# Fitting a nanobody to a BrnT family toxin

A tyrosine sits on a strand of the target, a BrnT family toxin from Caulobacterales, in a region that also includes a heavily charged loop and a helix. The binder is a nanobody (VHH) of 123 residues.

Target sequence: MKVGFDPGKDASNRAKHGLSLADADLGDWKAAFIALDDRRDYGEFRWYAYLPIDGRVHVAIYTERGDVTWMISLRRANAREVRKYDELRRR

Starting nanobody: QVQLQESGGGLVQAGSSLRLACAATGSIASFRANGWYRQAPGKQRGMVAIITSNGRTRYADSVKGRFTISRDNAKNTVYLQMNSLKPEDTATYYCHAQIYDIDDEDIDFDSYWGQGTQVTVSS

Co-folded model of the target and the binder:
């Protein structure tokens, strides 16, 4: 998978969440659950994913630009989100 | 519980049109987003078209200008108008619906799929 991001957003994400946006490339996207973010018109479609990385569920926010997954935010999932991921996986 | 049922698939010649329909059955549900996805043998399921509750749409590059997604909110039905069909469009087409509540610190969503309808396009 091709992962891209704004270096300023990466620095902010590291400061806020302790993670690089590049870490999304390590994710198990085949096991991800993906939802469209329709909260506002961003000029492009934004996506949320429950994304397993190294056995732990994360929340990724991204857009698609051509064949590049353009990362906006990456954080560890909270306990409720982990439970929701497990529910979705068992369906 | 939301249940989705597709209809309108079939075998057609290249250049033909088909209209797929996806009706929600069961409980009344407010869809935040609806979509059509397709899966050909040996391939992963891929997005074809998405429509949001506020009417924004997105299409896969391979179908832009040929396919149109629409909603009839009164009937809880989503349509995919497929024009100028090509053999490459042959796949099982799946209806998809999302209901979700998302904010920056917490996301929660449910995703529902139909059983699929076969579309086969012969040359």
């Amino acid at each position: 998978m091709k992962v891209g991001f704004d270096p300023g957003k990466d620095a902010s994400n590291r400061a806020k969440h302790g993670l690089s946006l590049a870490d999304a490339d390590l994710g198990d996207w085949k096991a991800a659950f993906i939802a469209l973010d329709d909260r506002r018109d961003y000029g492009e479609f934004r996506w949320y994913a429950y994304l397993p990385i190294d056995g732990r569920v994360h929340v990724a926010i991204y857009t698609e630009r051509g064949d590049v997954t353009w990362m906006i935010s990456l954080r560890r999932a909270n306990a409720r989100e982990v439970r929701k991921y497990d529910e979705l996986r068992r369906r | 519980q939301v249940q989705l049922q597709e209809s309108g698939g079939g075998l057609v010649q290249a250049g033909s049109s088909l209209r797929l329909a996806c009706a929600a059955t069961g409980s009344i549900a407010s869809f935040r987003a609806n979509g059509w996805y397709r899966q050909a043998p040996g391939k992963q399921r891929g997005m074809v078209a998405i429509i949001t509750s506020n009417g924004r749409t997105r299409y896969a590059d391979s179908v832009k200008g040929r396919f149109t997604i629409s909603r009839d909110n009164a009937k809880n039905t989503v349509y995919l108008q497929m024009n100028s069909l090509k053999p490459e469009d042959t796949a099982t087409y799946y209806c998809h619906a999302q209901i979700y509540d998302i904010d920056d610190e917490d996301i929660d969503f449910d995703s529902y799929w139909g059983q699929g309808t076969q579309v086969t396009v012969s040359s």

Every structure and binding outcome here comes from computational prediction rather than measurement. Residues are numbered sequentially along each chain, not by an antibody scheme. All substitutions are in the nanobody's binding loops (CDRs), and each candidate is built on the best design so far. At first that is the starting design, which has no reliable placement on the target.

## 1. D104L and D108G

Can the D104L, D108G variant out-bind the starting design? No, it is predicted to fall short. Two CDR3 aspartates give way to a hydrophobic leucine and a flexible glycine. Neither design settles into a trustworthy pose, so contacts cannot explain the result, and the pair is dropped.

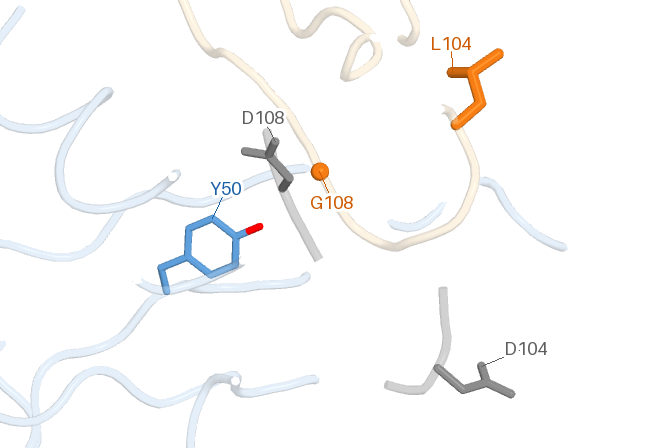
D104L and D108G near target Y50, with the old binder laid onto the new pose, old side chains in gray, new ones in orange and target residues in blue. Each close-up shows one of several predicted models, with close polar atoms joined by dashes; the text goes by what most predictions agree on, which may be fewer bonds.

## 2. I107D and S111Q

Do I107D and S111Q make a better or a worse binder? A worse one, by prediction. CDR3 trades a hydrophobic side chain for a charge and a small hydroxyl for a longer amide. Placement remains uncertain, and the starting design stays.

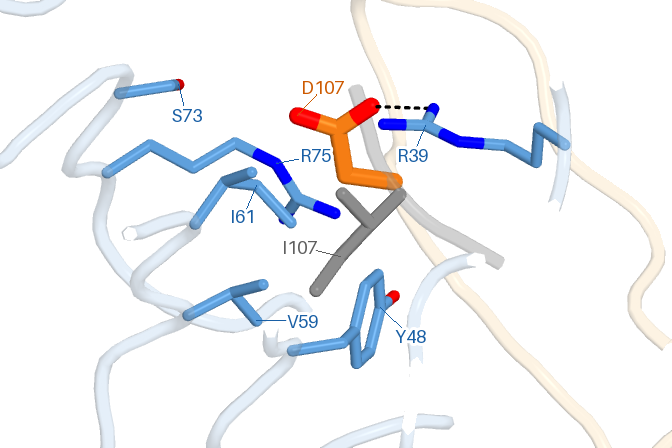
I107D among target R39, Y48, V59 and R75, with the old binder laid onto the new pose.

## 3. D106S and I107L

What is the binding consequence of D106S and I107L? Predicted binding is reduced. CDR3 loses a negative charge and the neighbouring side chain changes its branching, but there is no dependable interface to interpret. Neither substitution is kept.

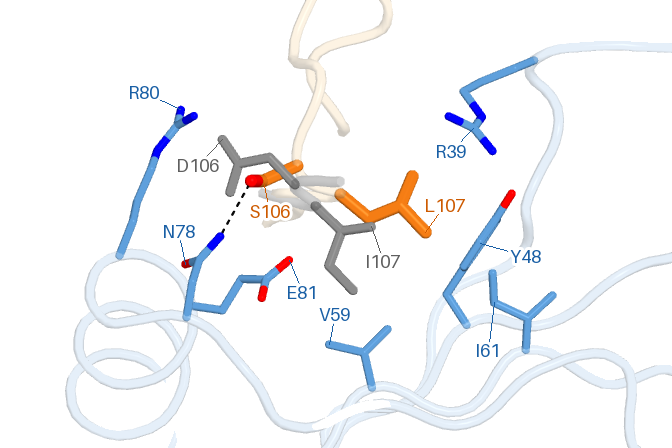
I107L and D106S with target Y48, V59, N78, R80 and E81.

## 4. I107L, D108G and D110Q

Can a candidate with I107L, D108G and D110Q beat the starting design? No, its computed binding is weaker. Removing two CDR3 acids alongside the leucine swap still yields no convincing pose, and all three substitutions are set aside.

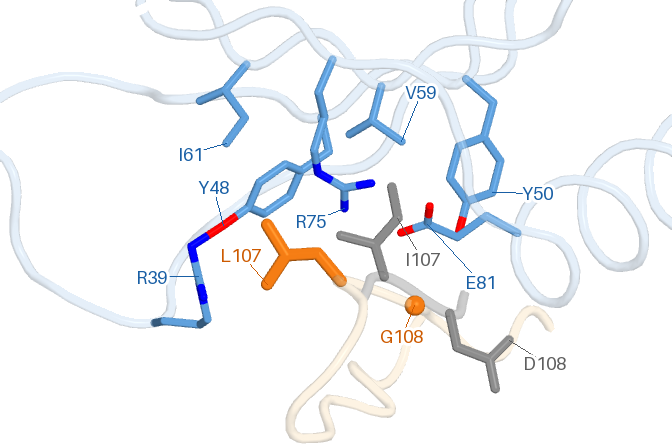
I107L and D108G with target Y48, Y50, V59 and E81.

## 5. R58V, Y100K and E105Q

Would you judge the nanobody better or worse with R58V, Y100K and E105Q? It is predicted to be worse. CDR2 loses a positive charge, while CDR3 gains one and sheds an acid. Without a reliable pose the cause stays open, and the starting design stands.

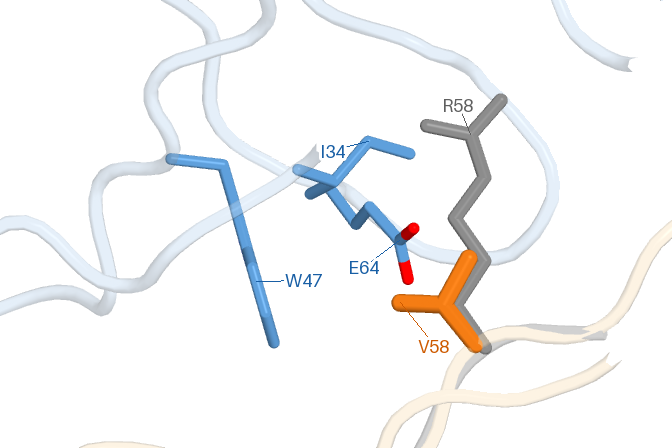
R58V near target I34, W47 and E64, with the old binder laid onto the new pose.

## 6. N54R and R58K

How would you sum up the effect of N54R and R58K? Predicted binding is enhanced, and both are carried forward.

The nanobody now takes a well-defined position, with CDR2 residue R54 against target D38 and K58 against target F45. Extra positive charge plausibly suits this acid-rich target loop, and lysine's hydrocarbon stem can rest on an aromatic ring. The substitutions arrive together, so neither takes the credit alone.

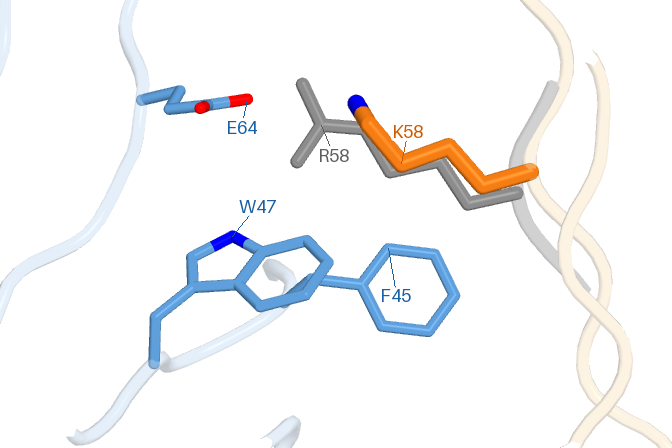
R58K beside target F45, W47 and E64.

## 7. D106T, I107V and F109I

Can the D106T, I107V, F109I variant out-bind the best design so far? Yes, it is predicted to, and all three are kept.

In CDR3, D106 forms a salt bridge with target R80 but lies close to the like charge of target E81. Neutral T106 rests against both and hydrogen-bonds to target N78, which may relieve repulsion. The smaller V107 stops packing against target Y50, yet keeps target Y48 and V59 and its backbone hydrogen bonds to target Y50 and E81.

F109 lies across target F33, I34, A35 and Y50, whereas I109 meets target A35, Y48, A49 and Y50 and adds a backbone hydrogen bond to Y50. Compact side chains may let the loop sit closer to the strand. Elsewhere, binder R56 gains a salt bridge to target D41.

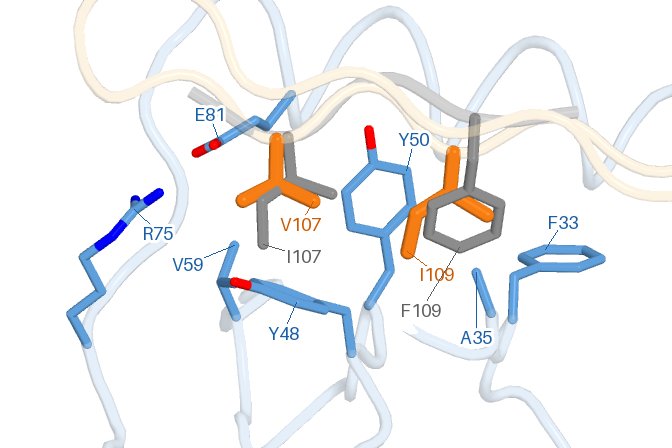
F109I and I107V with target F33, A35, Y48, Y50 and V59.

## 8. R56Y, D103T and V107L

Is the binder better or worse for R56Y, D103T and V107L? Worse in the prediction, so they are discarded.

Y56 in CDR2 still touches target F45 but cannot replace arginine's salt bridges to target D38 and D41, a likely cost. Position 103 is marginal either way, grazing target R80 before and R39 after. L107 adds packing with target A49 and Y50, but that does not rescue the combination.

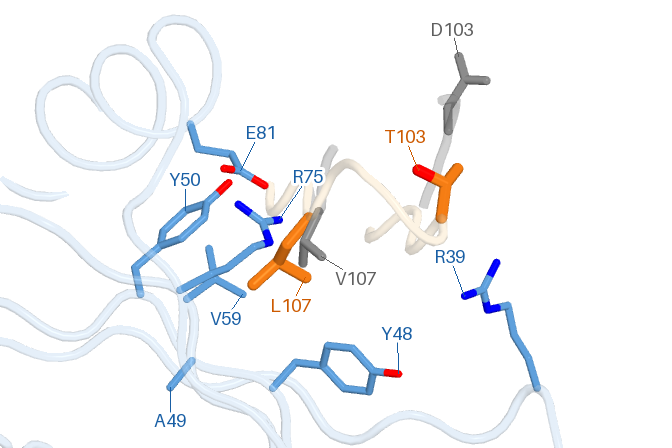
V107L and D103T with target R39, Y48, A49, Y50 and V59.

## 9. K58I, I102D and D104Y

What do K58I, I102D and D104Y do to binding? They greatly reduce predicted binding and are not kept.

The defined pose disappears. Beforehand, K58 lies against target F45 and W47 and pairs with target E64, while I102 rests on target R39 and Y48. D104 has no lasting contact. Losing the lysine's charge or putting an acid beside the tyrosine ring could each be responsible.

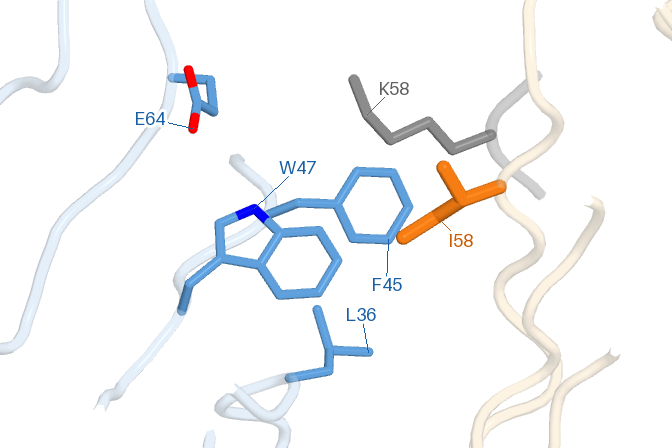
K58I with target L36, F45, W47 and E64.

## 10. T106S and I109F

Can T106S with I109F outdo the best design so far? No, the modelled binding falls short, and T106 and I109 stay.

S106 hydrogen-bonds to target N78 and R80 but lacks threonine's packing against R80 and E81. F109 reaches target F33, I34 and L88 while giving up target Y48, A49 and the backbone hydrogen bond to Y50. This echoes candidate 7 and suggests that isoleucine fits the strand better, though position 106 changes both times too.

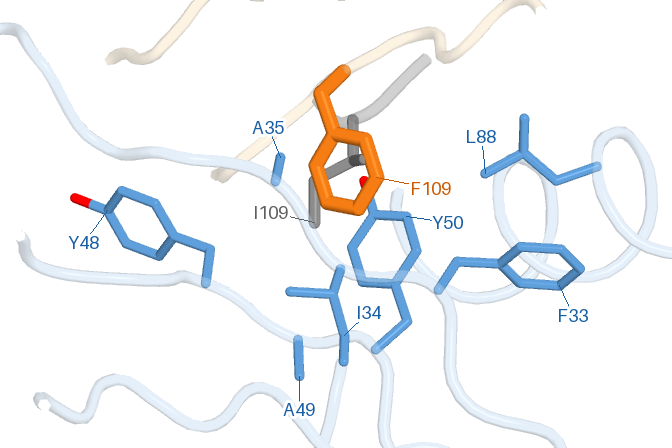
I109F among target F33, I34, A35, Y48, Y50 and L88.

## 11. R56K, I102D and E105M

Do R56K, I102D and E105M give a stronger or a weaker binder? A far weaker one is predicted, and it is dropped.

No credible pose remains. The substitutions disturb R56, which pairs with target D38 and D41, I102, which touches target R39 and Y48, and E105, whose backbone bonds to target R75. I102D also features in the collapse of candidate 9, making it a suspect, although it is never tested alone.

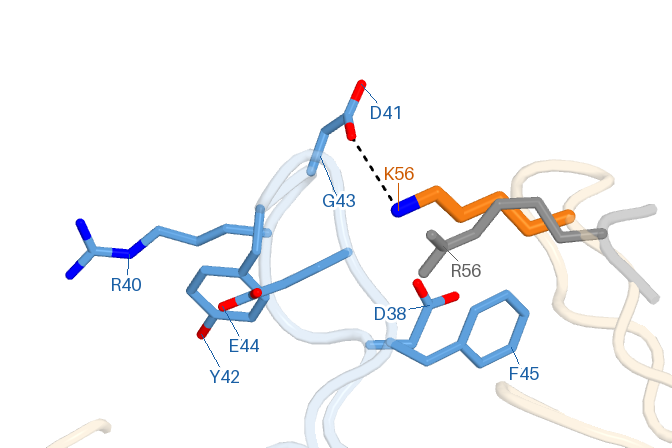
R56K beside target D38, R40, D41 and F45.

## 12. S111T and Y112R

In short, how do S111T and Y112R affect binding? Predicted binding drops sharply, so neither is retained.

T111 preserves serine's backbone hydrogen bond to target R91. Y112 only brushes that arginine, but R112 brings a like charge close to it, and repulsion is a reasonable explanation. Farther away, binder Y100 loses its hold on target D37.

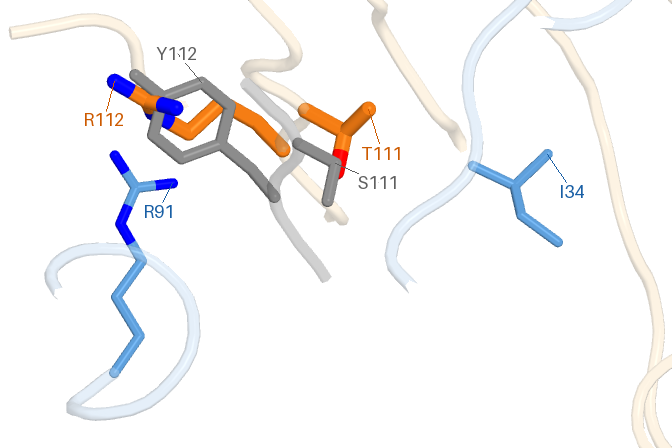
S111T and Y112R near target I34 and R91.

## 13. D110T and S111Y

Can the D110T, S111Y candidate bind more tightly than the best design so far? No, it is expected to bind less well and is set aside.

D110 forms salt bridges with target K84 and R91, whereas T110 offers only a hydrogen bond to K84. Y111 gains packing with target F33, I34 and L88 and bonds to the I34 backbone. The lost charge pairs, including that of binder R56 with target D41, may outweigh these gains.

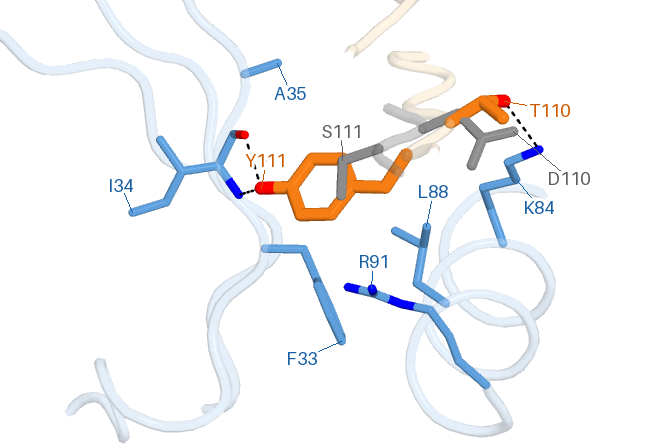
S111Y and D110T with target F33, I34, K84, L88 and R91.

## 14. R32T and S111N

Would you expect a better or a worse binder from R32T and S111N? The prediction is a better one, and both go forward.

S111 makes a backbone hydrogen bond to target R91. N111 leans on target F33 and hydrogen-bonds to the backbone of target I34, a job well suited to an amide. Position 32 in CDR1 has no consistent contact before or after. The contacts therefore point to N111, but an indirect effect of removing the arginine remains possible.

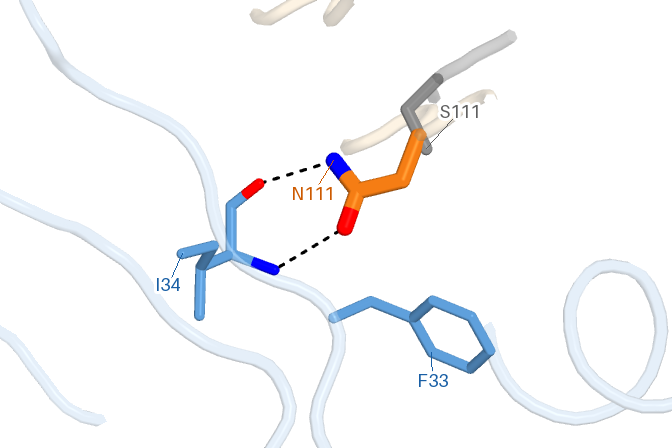
S111N beside target F33 and I34.

## 15. R56Y, E105D and T106G

What follows for binding from R56Y, E105D and T106G? A large predicted reduction, so the best design so far is unchanged.

The nanobody can no longer be placed with confidence. Tyrosine removes the charge that R56 presents to target D38 and D41, and glycine removes the side chain that meets target N78, R80 and E81. E105D shortens a residue whose backbone bonds to target R75. Their shares of the damage cannot be separated.

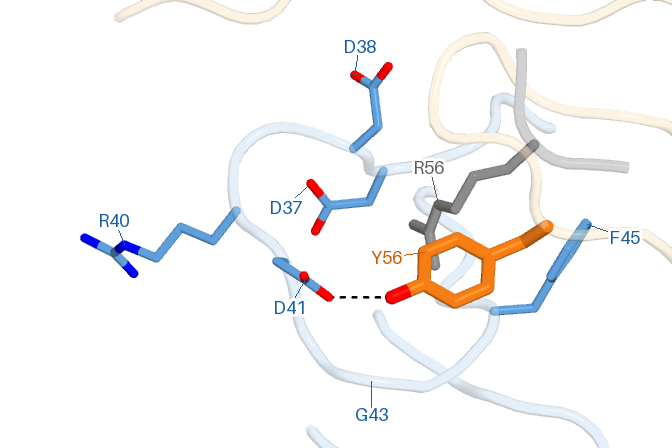
R56Y with target D38, R40, D41 and F45.

## 16. H96S, Q98S and T106W

Can H96S, Q98S and T106W together surpass the best design so far? No, computed binding falls far short, and none is kept.

Position 96 has no stable target contact in either form. Q98 lies against target A35 and L36 and bonds to the L36 backbone, while the shorter S98 merely skims target I34. W106 still touches target R80 and E81 but loses threonine's hydrogen bonds to N78 and R80, and binder E105 loses its bond to target R75. These missing polar links probably contribute.

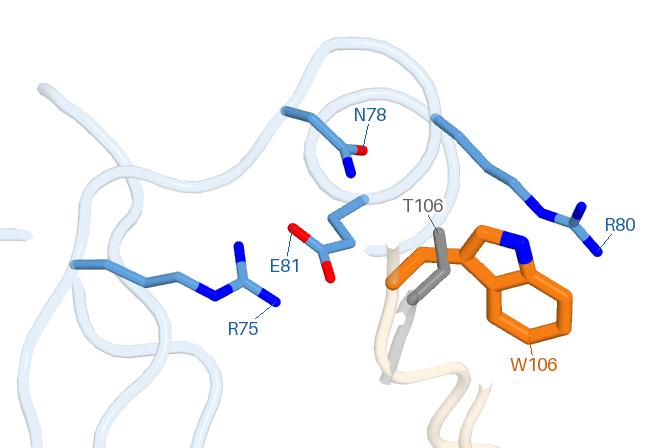
T106W among target R75, N78, R80 and E81.

## 17. Q98D, Y100L and I102F

Do Q98D, Y100L and I102F turn this into a better or a worse binder? A better one, as modelled, and all three are kept.

D98 retains glutamine's contact with target A35 and its hydrogen bond to the L36 backbone. L100 keeps target A35, D37 and Y48, exchanging R39 for L36. F102 covers target R39 and Y48 as isoleucine does, and its ring may suit these flat side chains better. Binder A33 and T52 also come into contact with target L36. No single substitution can claim the gain.

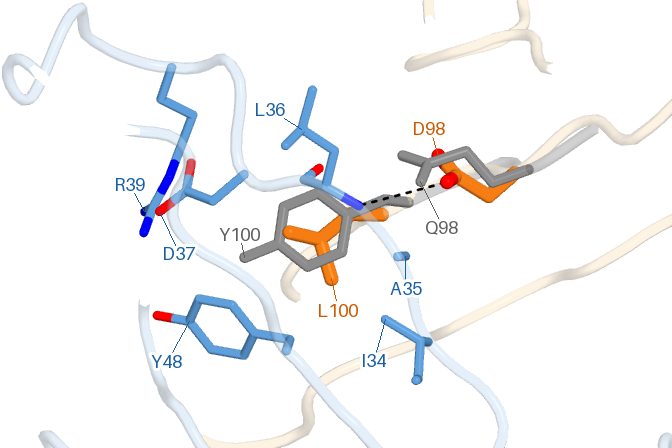
Y100L and Q98D with target A35, L36, D37, R39 and Y48.

## What this target wants from a binder

Candidate 17 is the best design overall, with a confidently modelled interface and far better predicted binding than the start. It carries R32T, N54R, R58K, Q98D, Y100L, I102F, D106T, I107V, F109I and S111N.

Final sequence: QVQLQESGGGLVQAGSSLRLACAATGSIASFTANGWYRQAPGKQRGMVAIITSRGRTKYADSVKGRFTISRDNAKNTVYLQMNSLKPEDTATYYCHADILDFDDETVDIDNYWGQGTQVTVSS

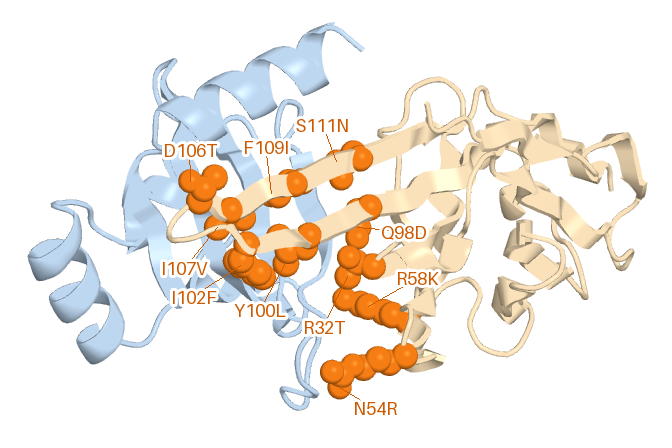
The whole final complex, with the target in pale blue, the binder in pale orange and side chains that differ from the start as orange spheres.

The predictions favor a hydrophobic CDR3 cluster around target Y48, made of L100, F102 and the compact, branched V107 and I109, whose backbones also bond to target Y50. Around it they favor modest polar side chains: D98 and N111 to reach the backbone of target L36 and I34, and T106 to meet target N78 and R80.

On the flanks they favor complementary charge. Basic R54, R56 and K58 in CDR2 face target D38, D41 and E64, with R56 and K58 also resting on target F45. Acidic D103, D108 and D110 in CDR3 pair with target R80, K84 and R91.

The predictions argue against an acid at binder position 102, a positive charge at 112, replacing R56, neutralising K58 or D110, and exchanging T106 for something smaller or much bulkier. Because every candidate combines substitutions, these preferences are inferences. Across them, extra packing tends not to pay when it comes with the loss of salt bridges or backbone hydrogen bonds.